Mutating a minibinder against Arabidopsis AIG2-like protein D

The target is AIG2-like protein D from Arabidopsis thaliana.

Target sequence: MSGTVTMHSVFVYGSLMADDVVRLLLNRIPQTASATLPDFHRFSIKGRVYPAIIPAKSDKVSGKVLFGITDDELNVLDEFEDVEYERENVQVLLTDSSDEKLQTKTYVWAKKDDPDLYGTWDFEEWKQLHMEGFLKMTKEFAEELNLPKSEI

Starting binder sequence: MLDKEEIKEKFKERLGKLEDLSEEQLARLARKFYFWFKFKRWKRGESLEITEEEFEYYFRRYLKLLRRRR

Structure prediction before any mutation:
Amino acid sequence: MSGTVTMHSVFVYGSLMADDVVRLLLNRIPQTASATLPDFHRFSIKGRVYPAIIPAKSDKVSGKVLFGITDDELNVLDEFEDVEYERENVQVLLTDSSDEKLQTKTYVWAKKDDPDLYGTWDFEEWKQLHMEGFLKMTKEFAEELNLPKSEI
Amino acid sequence: MLDKEEIKEKFKERLGKLEDLSEEQLARLARKFYFWFKFKRWKRGESLEITEEEFEYYFRRYLKLLRRRR
């Protein structure tokens, strides 16, 4: 049961576009909408199966917005994304709502000049090649951690 | 280099000096710490065996998480 009245939206563009990943992390699937994030590029990362975004003029990233995210759920997502990303406020265009503008949170790669970023990350390729293994590890993460609470 | 069991034992030793916790509580937190640590390393394709310095890095980060969720 959520004990918070603060509700966030989060634009996601990688593994969190998969409902099964979100369900493992949040124990529910939030309401979503298709969206684009202008002036960013979605990179592959050397040695990783998940993507990164960095500002890139005249480019865009397709993804979706997760609505109704509580403070506790946002903490879960922050922990899942870890220190490799920084949570930032951005403006997206809701593609199923005539490109209505929405201010939302997203996860931007922290190291802006990272030489490990390359190419363009593809969600359909990730689903085909990596999703099953990623779900297994995410399930272990979610089941054992039940993300740390103050027990001290 | 520390392996899985050494990491969990070192976590219990380190945390036990900082907090008054039962053996059961320490064991439970050590397991949670290890899976959190394992996920972080696995995502980056990194070894699960680590140095003492690397252990301290993850230990400090995990302590911050525990204390933040009060």
């Amino acid at each position: 049961m959520s004990g918070t009245v603060t509700m966030h939206s989060v634009f996601v563009y990688g593994s969190l576009m998969a409902d099964d990943v979100v369900r493992l992390l949040l124990n529910r699937i939030p309401q979503t909408a298709s969206a684009t994030l202008p002036d960013f590029h979605r990179f592959s990362i050397k040695g990783r199966v998940y993507p990164a975004i960095i500002p890139a003029k005249s480019d865009k990233v397709s993804g979706k917005v997760l609505f109704g995210i509580t403070d506790d759920e946002l903490n879960v997502l922050d922990e899942f994304e870890d220190v490799e990303y920084e949570r930032e406020n951005v403006q997206v265009l809701l593609t199923d709502s005539s490109d209505e503008k929405l201010q939302t949170k997203t996860y931007v790669w922290a190291k802006k000049d990272d030489p490990d970023l390359y190419g363009t990350w593809d969600f359909e390729e990730w689903k085909q090649l990596h999703m099953e293994g990623f779900l297994k590890m995410t399930k272990e993460f979610a089941e054992e951690l039940n993300l740390p609470k103050s027990e001290i | 280099m520390l392996d899985k069991e050494e990491i969990k034992e070192k976590f219990k030793e380190r945390l036990g000096k900082l907090e008054d916790l039962s053996e059961e509580q320490l064991a439970r937190l050590a397991r949670k710490f290890y899976f959190w640590f394992k996920f972080k390393r696995w995502k980056r394709g990194e070894s699960l065996e680590i140095t003492e310095e690397e252990f301290e890095y993850y230990f400090r980060r995990y302590l911050k998480l525990l204390r933040r969720r009060r």

All structures and effects on binding described here are computed predictions, not measurements.

Q: Glu19, in a binder loop, rests against target Ile152. Is the binder predicted to bind better with E19V?

A: No, worse. The mutant cannot be placed reliably on the target, so its contacts are unknown. A branched valine may suit this loop poorly, but the old contact does not explain the loss. Glu19 stays.

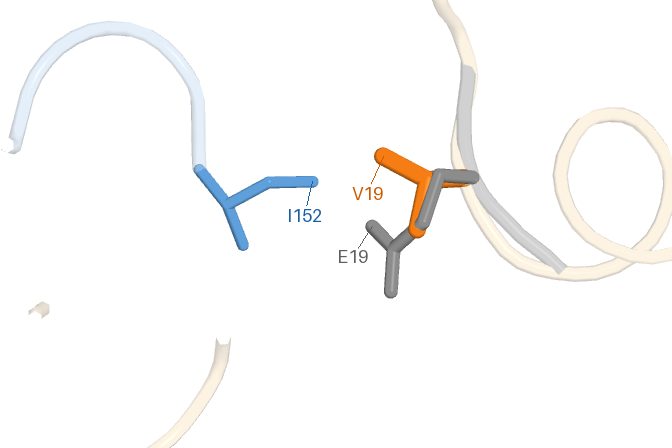
E19V near target Ile152, with the old binder overlaid on the new pose, the old side chain in gray, the new one in orange and target residues in blue. The close-ups each come from a single predicted structure, whose polar contacts are dashed; the text counts only contacts that most of the models share.

Q: Arg61, on binder helix 3, forms a salt bridge with target Asp82. Should I expect R61F to leave binding intact, or change it?

A: Expect a change for the worse. No trustworthy bound arrangement emerges. Phenylalanine cannot pair with a carboxylate, so the missing salt bridge is a likely cause. Arg61 is kept.

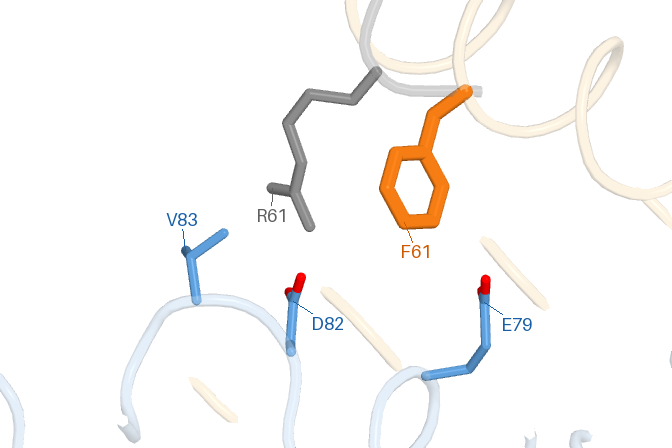
R61F beside target Glu79, Asp82 and Val83.

Q: Phe39, on binder helix 2, nestles among target Phe80, Met137 and Phe141. If the parent sequence acquires F39V, which way does predicted binding move?

A: Sharply downward. The mutant's position on the target is uncertain, but valine is probably too short to fill this hydrophobic patch as the ring does. The mutation is dropped.

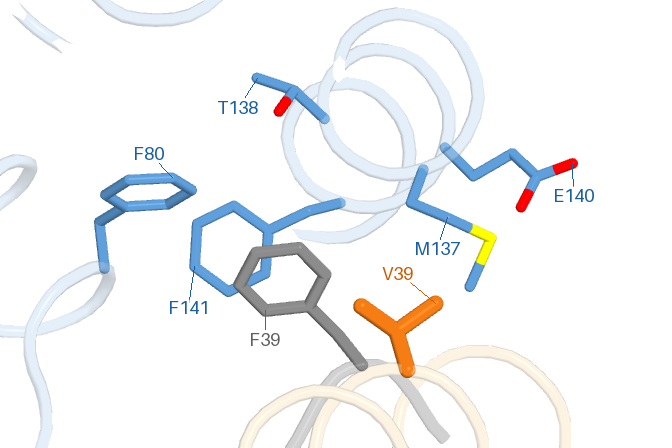
F39V with target residues including Phe80, Met137 and Phe141.

Q: Trp36, on binder helix 2, lies against target Glu79 and hydrogen bonds to it. Where does the prediction sort W36V: stronger binder, weaker binder, or no change?

A: Weaker binder. There is no dependable picture of the new contacts. Valine lacks both the broad indole ring and its hydrogen bond donor, and either could matter. Trp36 remains.

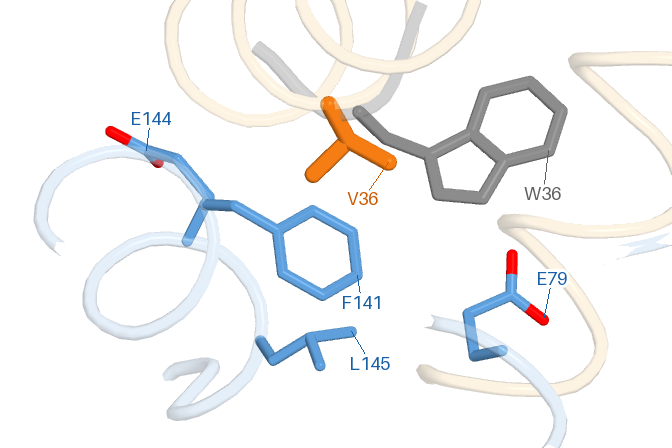
W36V with target Glu79, Phe141, Glu144 and Leu145.

Q: Binder Phe39 still sits against target Phe80, Met137 and Phe141. Is binding predicted to be better with F39Q?

A: No, far worse. The modelled complex is too uncertain to read. Since both a small hydrophobic residue and a longer polar one fare badly here, the site seems to need bulk and nonpolar character together. Phe39 stays.

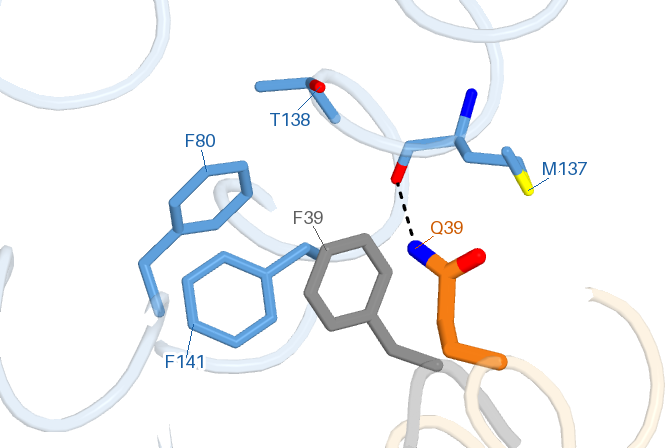
F39Q among target Phe80, Met137, Thr138 and Phe141.

Q: Arg44, on binder helix 2, forms a salt bridge with target Asp82 and touches target Glu84 and the like-charged Arg48. Should I expect R44Q to preserve binding, or change it?

A: Expect a large change for the worse. The mutant has no reliable placement. Glutamine removes any repulsion from Arg48, but attraction to the neighboring acids presumably counts for much more. Arg44 is retained.

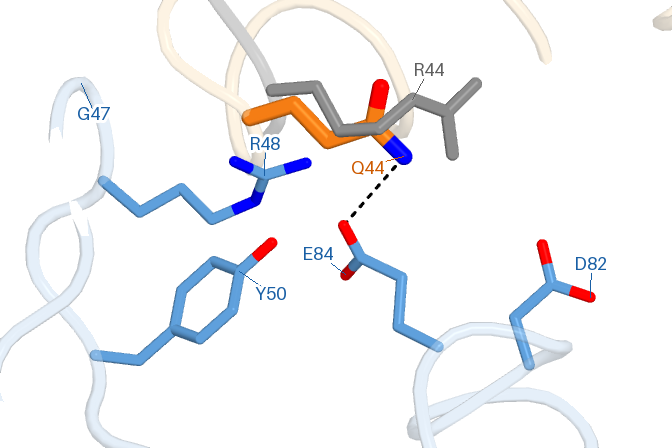
R44Q with target residues including Arg48, Asp82 and Glu84.

Q: Leu66, on binder helix 3, touches target Ile152. Supposing the parent sequence takes on L66E, where does predicted binding go?

A: Probably nowhere; it stays about flat. Glu66 has no lasting contact, and the binder shifts. Binder Arg28 loses its salt bridge with target Glu151, while binder Arg28 and Arg31 settle against target Leu147. Such gains and losses may cancel. The parent sequence keeps Leu66.

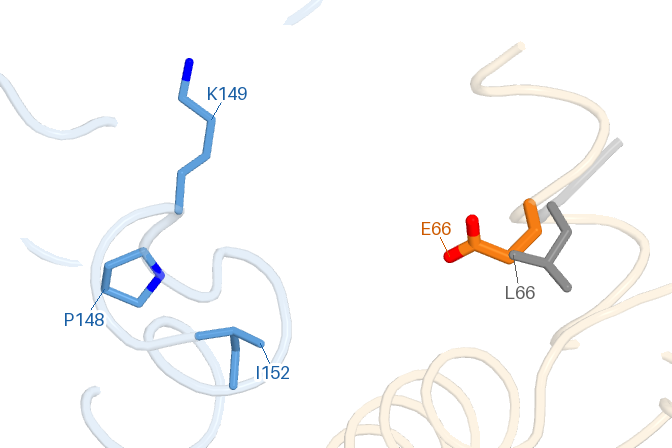
L66E near target Pro148, Lys149 and Ile152.

Q: Leu65, on binder helix 3, leans on target Glu79. Which predicted bin fits L65Y: stronger binder, weaker binder, or no change?

A: Stronger binder, by a wide margin. Tyr65 still meets Glu79, reaches target Leu145 and Leu147, and hydrogen bonds to the Leu145 backbone. Elsewhere, binder Lys32 gains a salt bridge with target Glu144, while binder Glu19 and Leu66 leave target Ile152. Tyrosine probably suits the site because its ring covers nonpolar surface while its hydroxyl finds a backbone partner. L65Y enters the parent sequence.

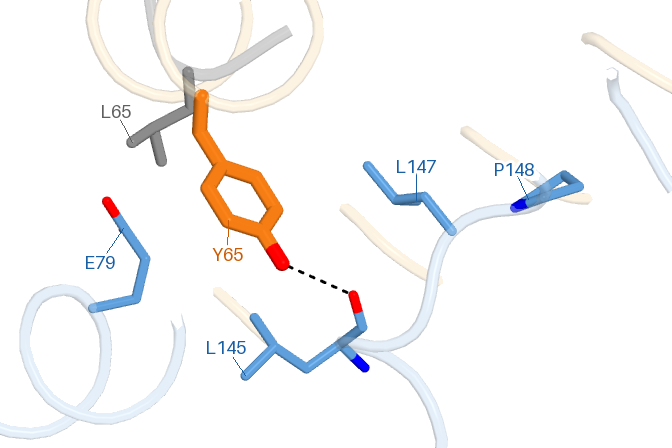
L65Y with target Glu79, Leu145, Leu147 and Pro148.

Q: Arg69, on binder helix 3, touches target Leu147 and Lys149 in the starting design but has no consistent partner in the current parent sequence. Is binding predicted to improve with R69L?

A: Yes, it improves. Leu69 settles against target Leu147, a hydrophobic neighbor that likely favors a compact nonpolar side chain over a long charged one. The parent sequence now carries L65Y/R69L.

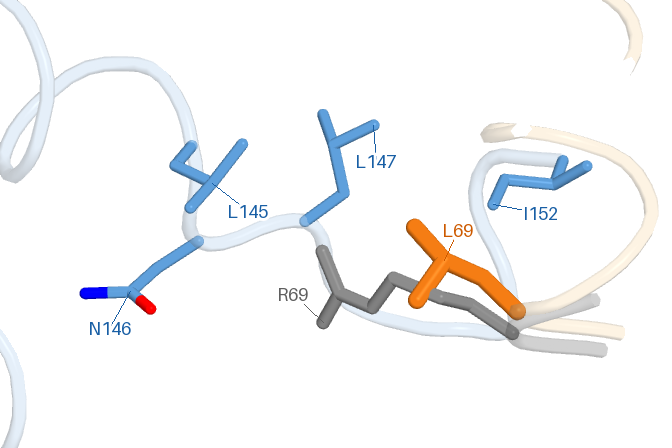
R69L with target Leu145, Asn146, Leu147 and Ile152.

Q: Trp42, on binder helix 2, covers target Gly133, Phe134 and Met137. Should I expect binding to stay intact with W42I, or to change?

A: Expect it to become far worse. Ile42 only grazes Met137, and binder Lys38 loses its own contact with that residue. New contacts with target Ile152 do not compensate. The broad indole probably lies over the target helix at Gly133 in a way isoleucine cannot. Trp42 stays.

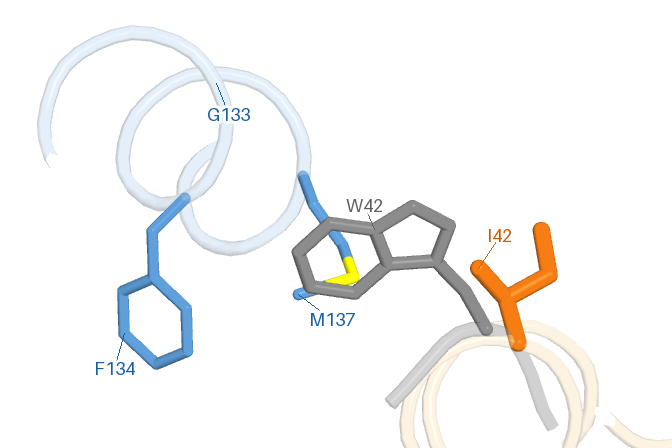
W42I beside target Gly133, Phe134 and Met137.

Q: Lys40, on binder helix 2, forms salt bridges with target Glu79 and Asp82 and a hydrogen bond to the Glu79 backbone. If the parent sequence acquires K40R, which way does computed binding move?

A: Most likely it stays level. Arg40 makes the same interactions, although binder Phe39 loses touch with target Thr138. Either long, positive side chain appears to serve these acids. The mutation is not carried forward.

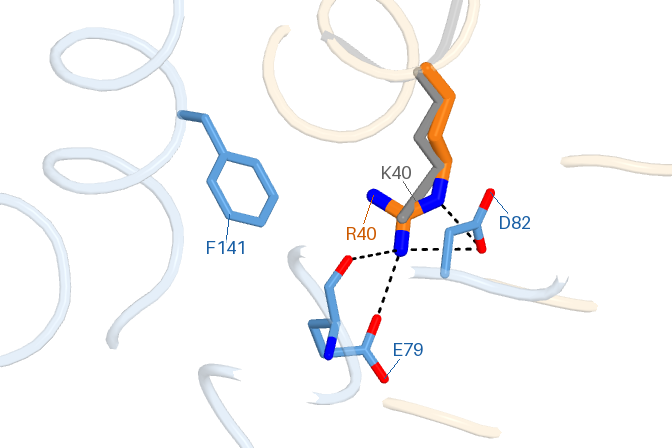
K40R with target Glu79, Asp82 and Phe141.

Q: Lys32, on binder helix 2, lies along target Glu144 and Leu147 and forms a salt bridge with Glu144. Is K32Y predicted to give a stronger binder, a weaker binder, or no change?

A: A much weaker binder. Tyr32 touches target Glu143, Glu144 and Leu147 but cannot form the salt bridge, and binder Arg31 and Phe35 also lose their hold on Glu144. Added bulk seems a poor substitute for positive charge here. Lys32 is kept.

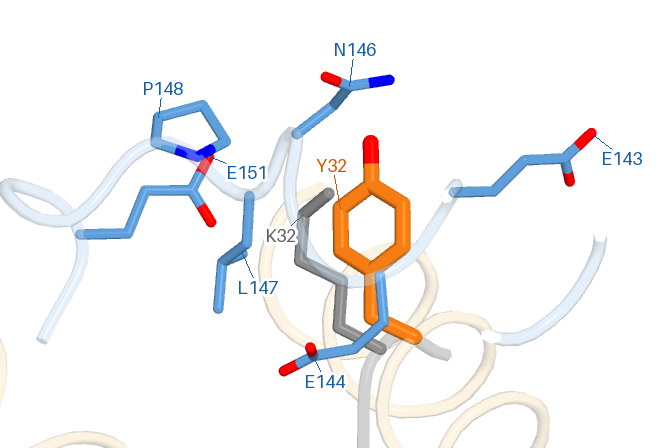
K32Y with target residues including Glu143, Glu144 and Leu147.

Q: Arg31, on binder helix 2, also rests on target Glu144 and forms a salt bridge with it. Does the modelled binder bind better with R31N?

A: Yes, slightly better. Asn31 only brushes Glu144, so the contacts do not explain the gain. The arginine may be dispensable because binder Lys32 already pairs with that acid. The parent sequence becomes R31N/L65Y/R69L.

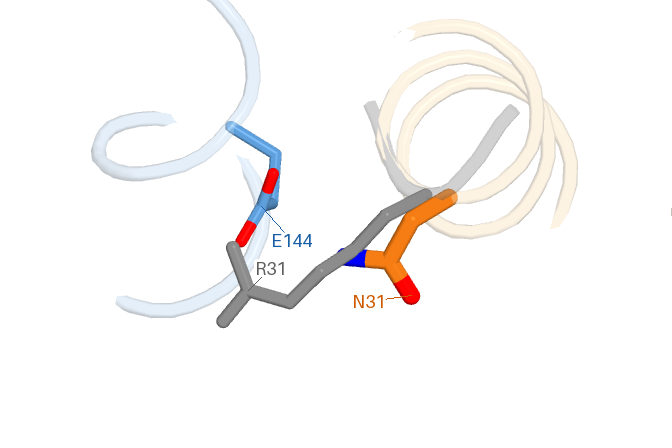
R31N beside target Glu144.

Q: Ser47 sits in a binder loop with no persistent contact with the target. Should I expect S47P to leave binding intact, or change it?

A: Expect it to stay essentially intact. Pro47 finds no regular partner either, which probably explains the tolerance. Binder Lys38 slips off target Met137 and binder Trp42 off target Gly133, at no evident cost. Ser47 remains.

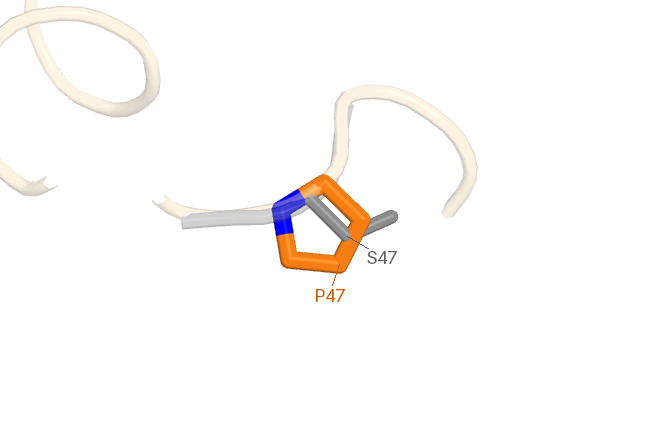
S47P, with no target residue near enough to be drawn.

Q: Phe35, on binder helix 2, lies across target Glu140 and Glu144. Were the parent sequence to gain F35I, which direction would predicted binding take?

A: Downward, most likely. Ile35 touches the same glutamates, but binder Lys32 no longer lies against Glu144, and binder Arg61 parts from target Val83. Binder Leu15 and Leu29 gain contact with target Ile152. The flat ring may support the surrounding interface better than a branched side chain does. Phe35 stays.

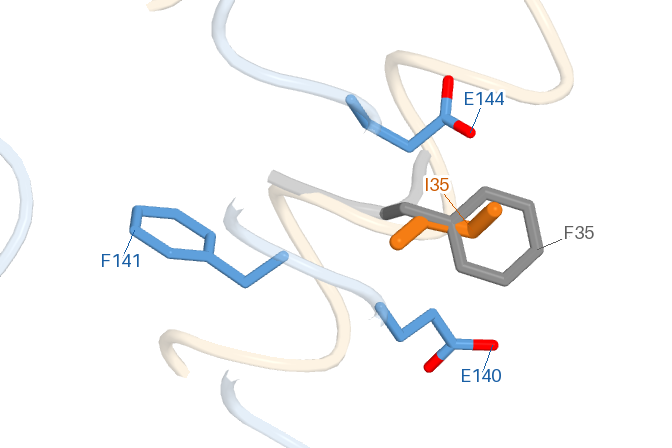
F35I with target Glu140, Phe141 and Glu144.

Q: Binder Lys32 now hydrogen bonds to the backbone of target Asn146, besides pairing with target Glu144 and touching Leu147. How does the prediction sort K32G: stronger binder, weaker binder, or no change?

A: Weaker binder. Gly32 hardly reaches Glu144, and binder Tyr65 loses its hydrogen bond to target Leu145, although binder Leu29 gains contacts near the end of the target chain. Losing the charged side chain is the likely cause, and glycine may also loosen the helix. The mutation is dropped.

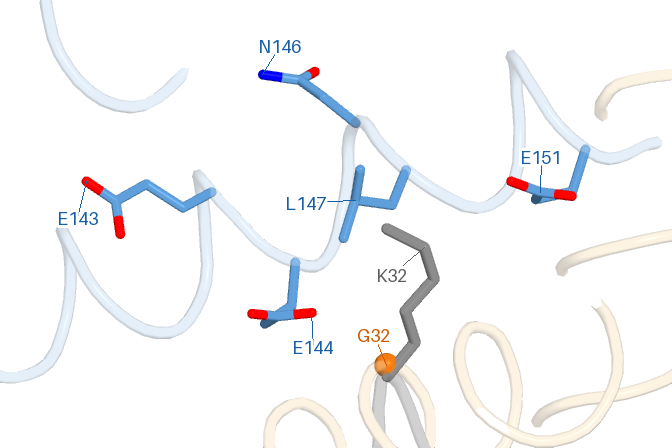
K32G with target residues including Glu144, Asn146 and Leu147.

Q: Arg28, on binder helix 2, forms a salt bridge with target Glu151. Is the binder predicted to bind better with R28E?

A: No, worse. Glu28 touches target Pro148 instead, and other binder residues pick up contacts with target Ser150 and Ile152. These apparently do not offset reversing the charge near Glu151. Arg28 is retained.

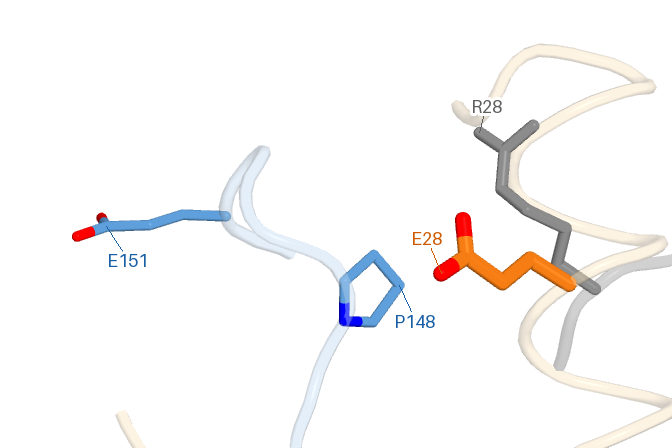
R28E near target Pro148 and Glu151.

Q: Binder Lys32 engages target Glu144, Leu147 and the Asn146 backbone. Should I expect K32N to leave binding as it is, or change it?

A: Expect a change for the worse. Asn32 still touches Glu144 and Leu147 and makes a backbone hydrogen bond with Glu144. However, the salt bridge and the bond to Asn146 are gone, as is the bond from binder Tyr65 to target Leu145. Tyrosine, glycine and asparagine all fall short here, which suggests that a positive charge on a long side chain matters. Lys32 stays.

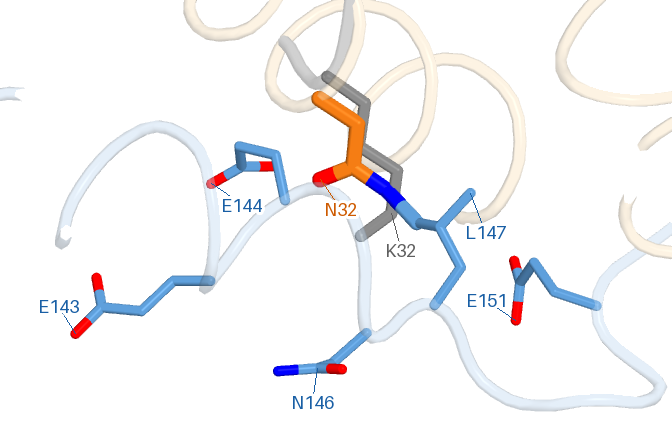
K32N with target residues including Glu144, Asn146 and Leu147.

The best design overall carries R31N/L65Y/R69L and is predicted to bind far better than the starting binder, with a confidently modelled interface.

Final binder sequence: MLDKEEIKEKFKERLGKLEDLSEEQLARLANKFYFWFKFKRWKRGESLEITEEEFEYYFRRYLKYLRRLR

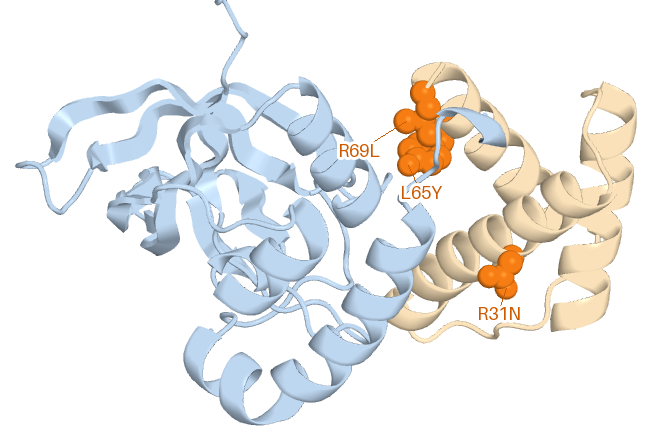
The whole final complex, with the target in pale blue, the binder in pale orange and the side chains changed by R31N/L65Y/R69L as orange spheres.

Against this target, the predictions favor large aromatic side chains along binder helix 2. Binder Phe39 fits among target Phe80, Met137, Thr138 and Phe141, and binder Trp42 covers target Gly133, Phe134 and Met137. The smaller replacements tried at these positions are very costly. Binder Phe35 and Trp36 also outperform their branched aliphatic substitutes.

Around these rings, the predictions favor positive charges facing the target's acids: Lys32 for target Glu144, Arg28 for target Glu151, lysine or arginine at position 40 for target Glu79 and Asp82, and Arg44 and Arg61 for target Asp82. Not every salt bridge is needed, since asparagine does slightly better than arginine at binder position 31.

The clearest predicted gains lie on binder helix 3, where tyrosine at position 65 contacts target Leu145 and bonds to its backbone, and leucine at position 69 meets target Leu147. Binder positions 47 and 66 tolerate the mutations tried. On the binder, the predictions argue against shrinking the aromatic residues, removing the charge at 32, 44 or 61, reversing it at 28, or placing valine at 19.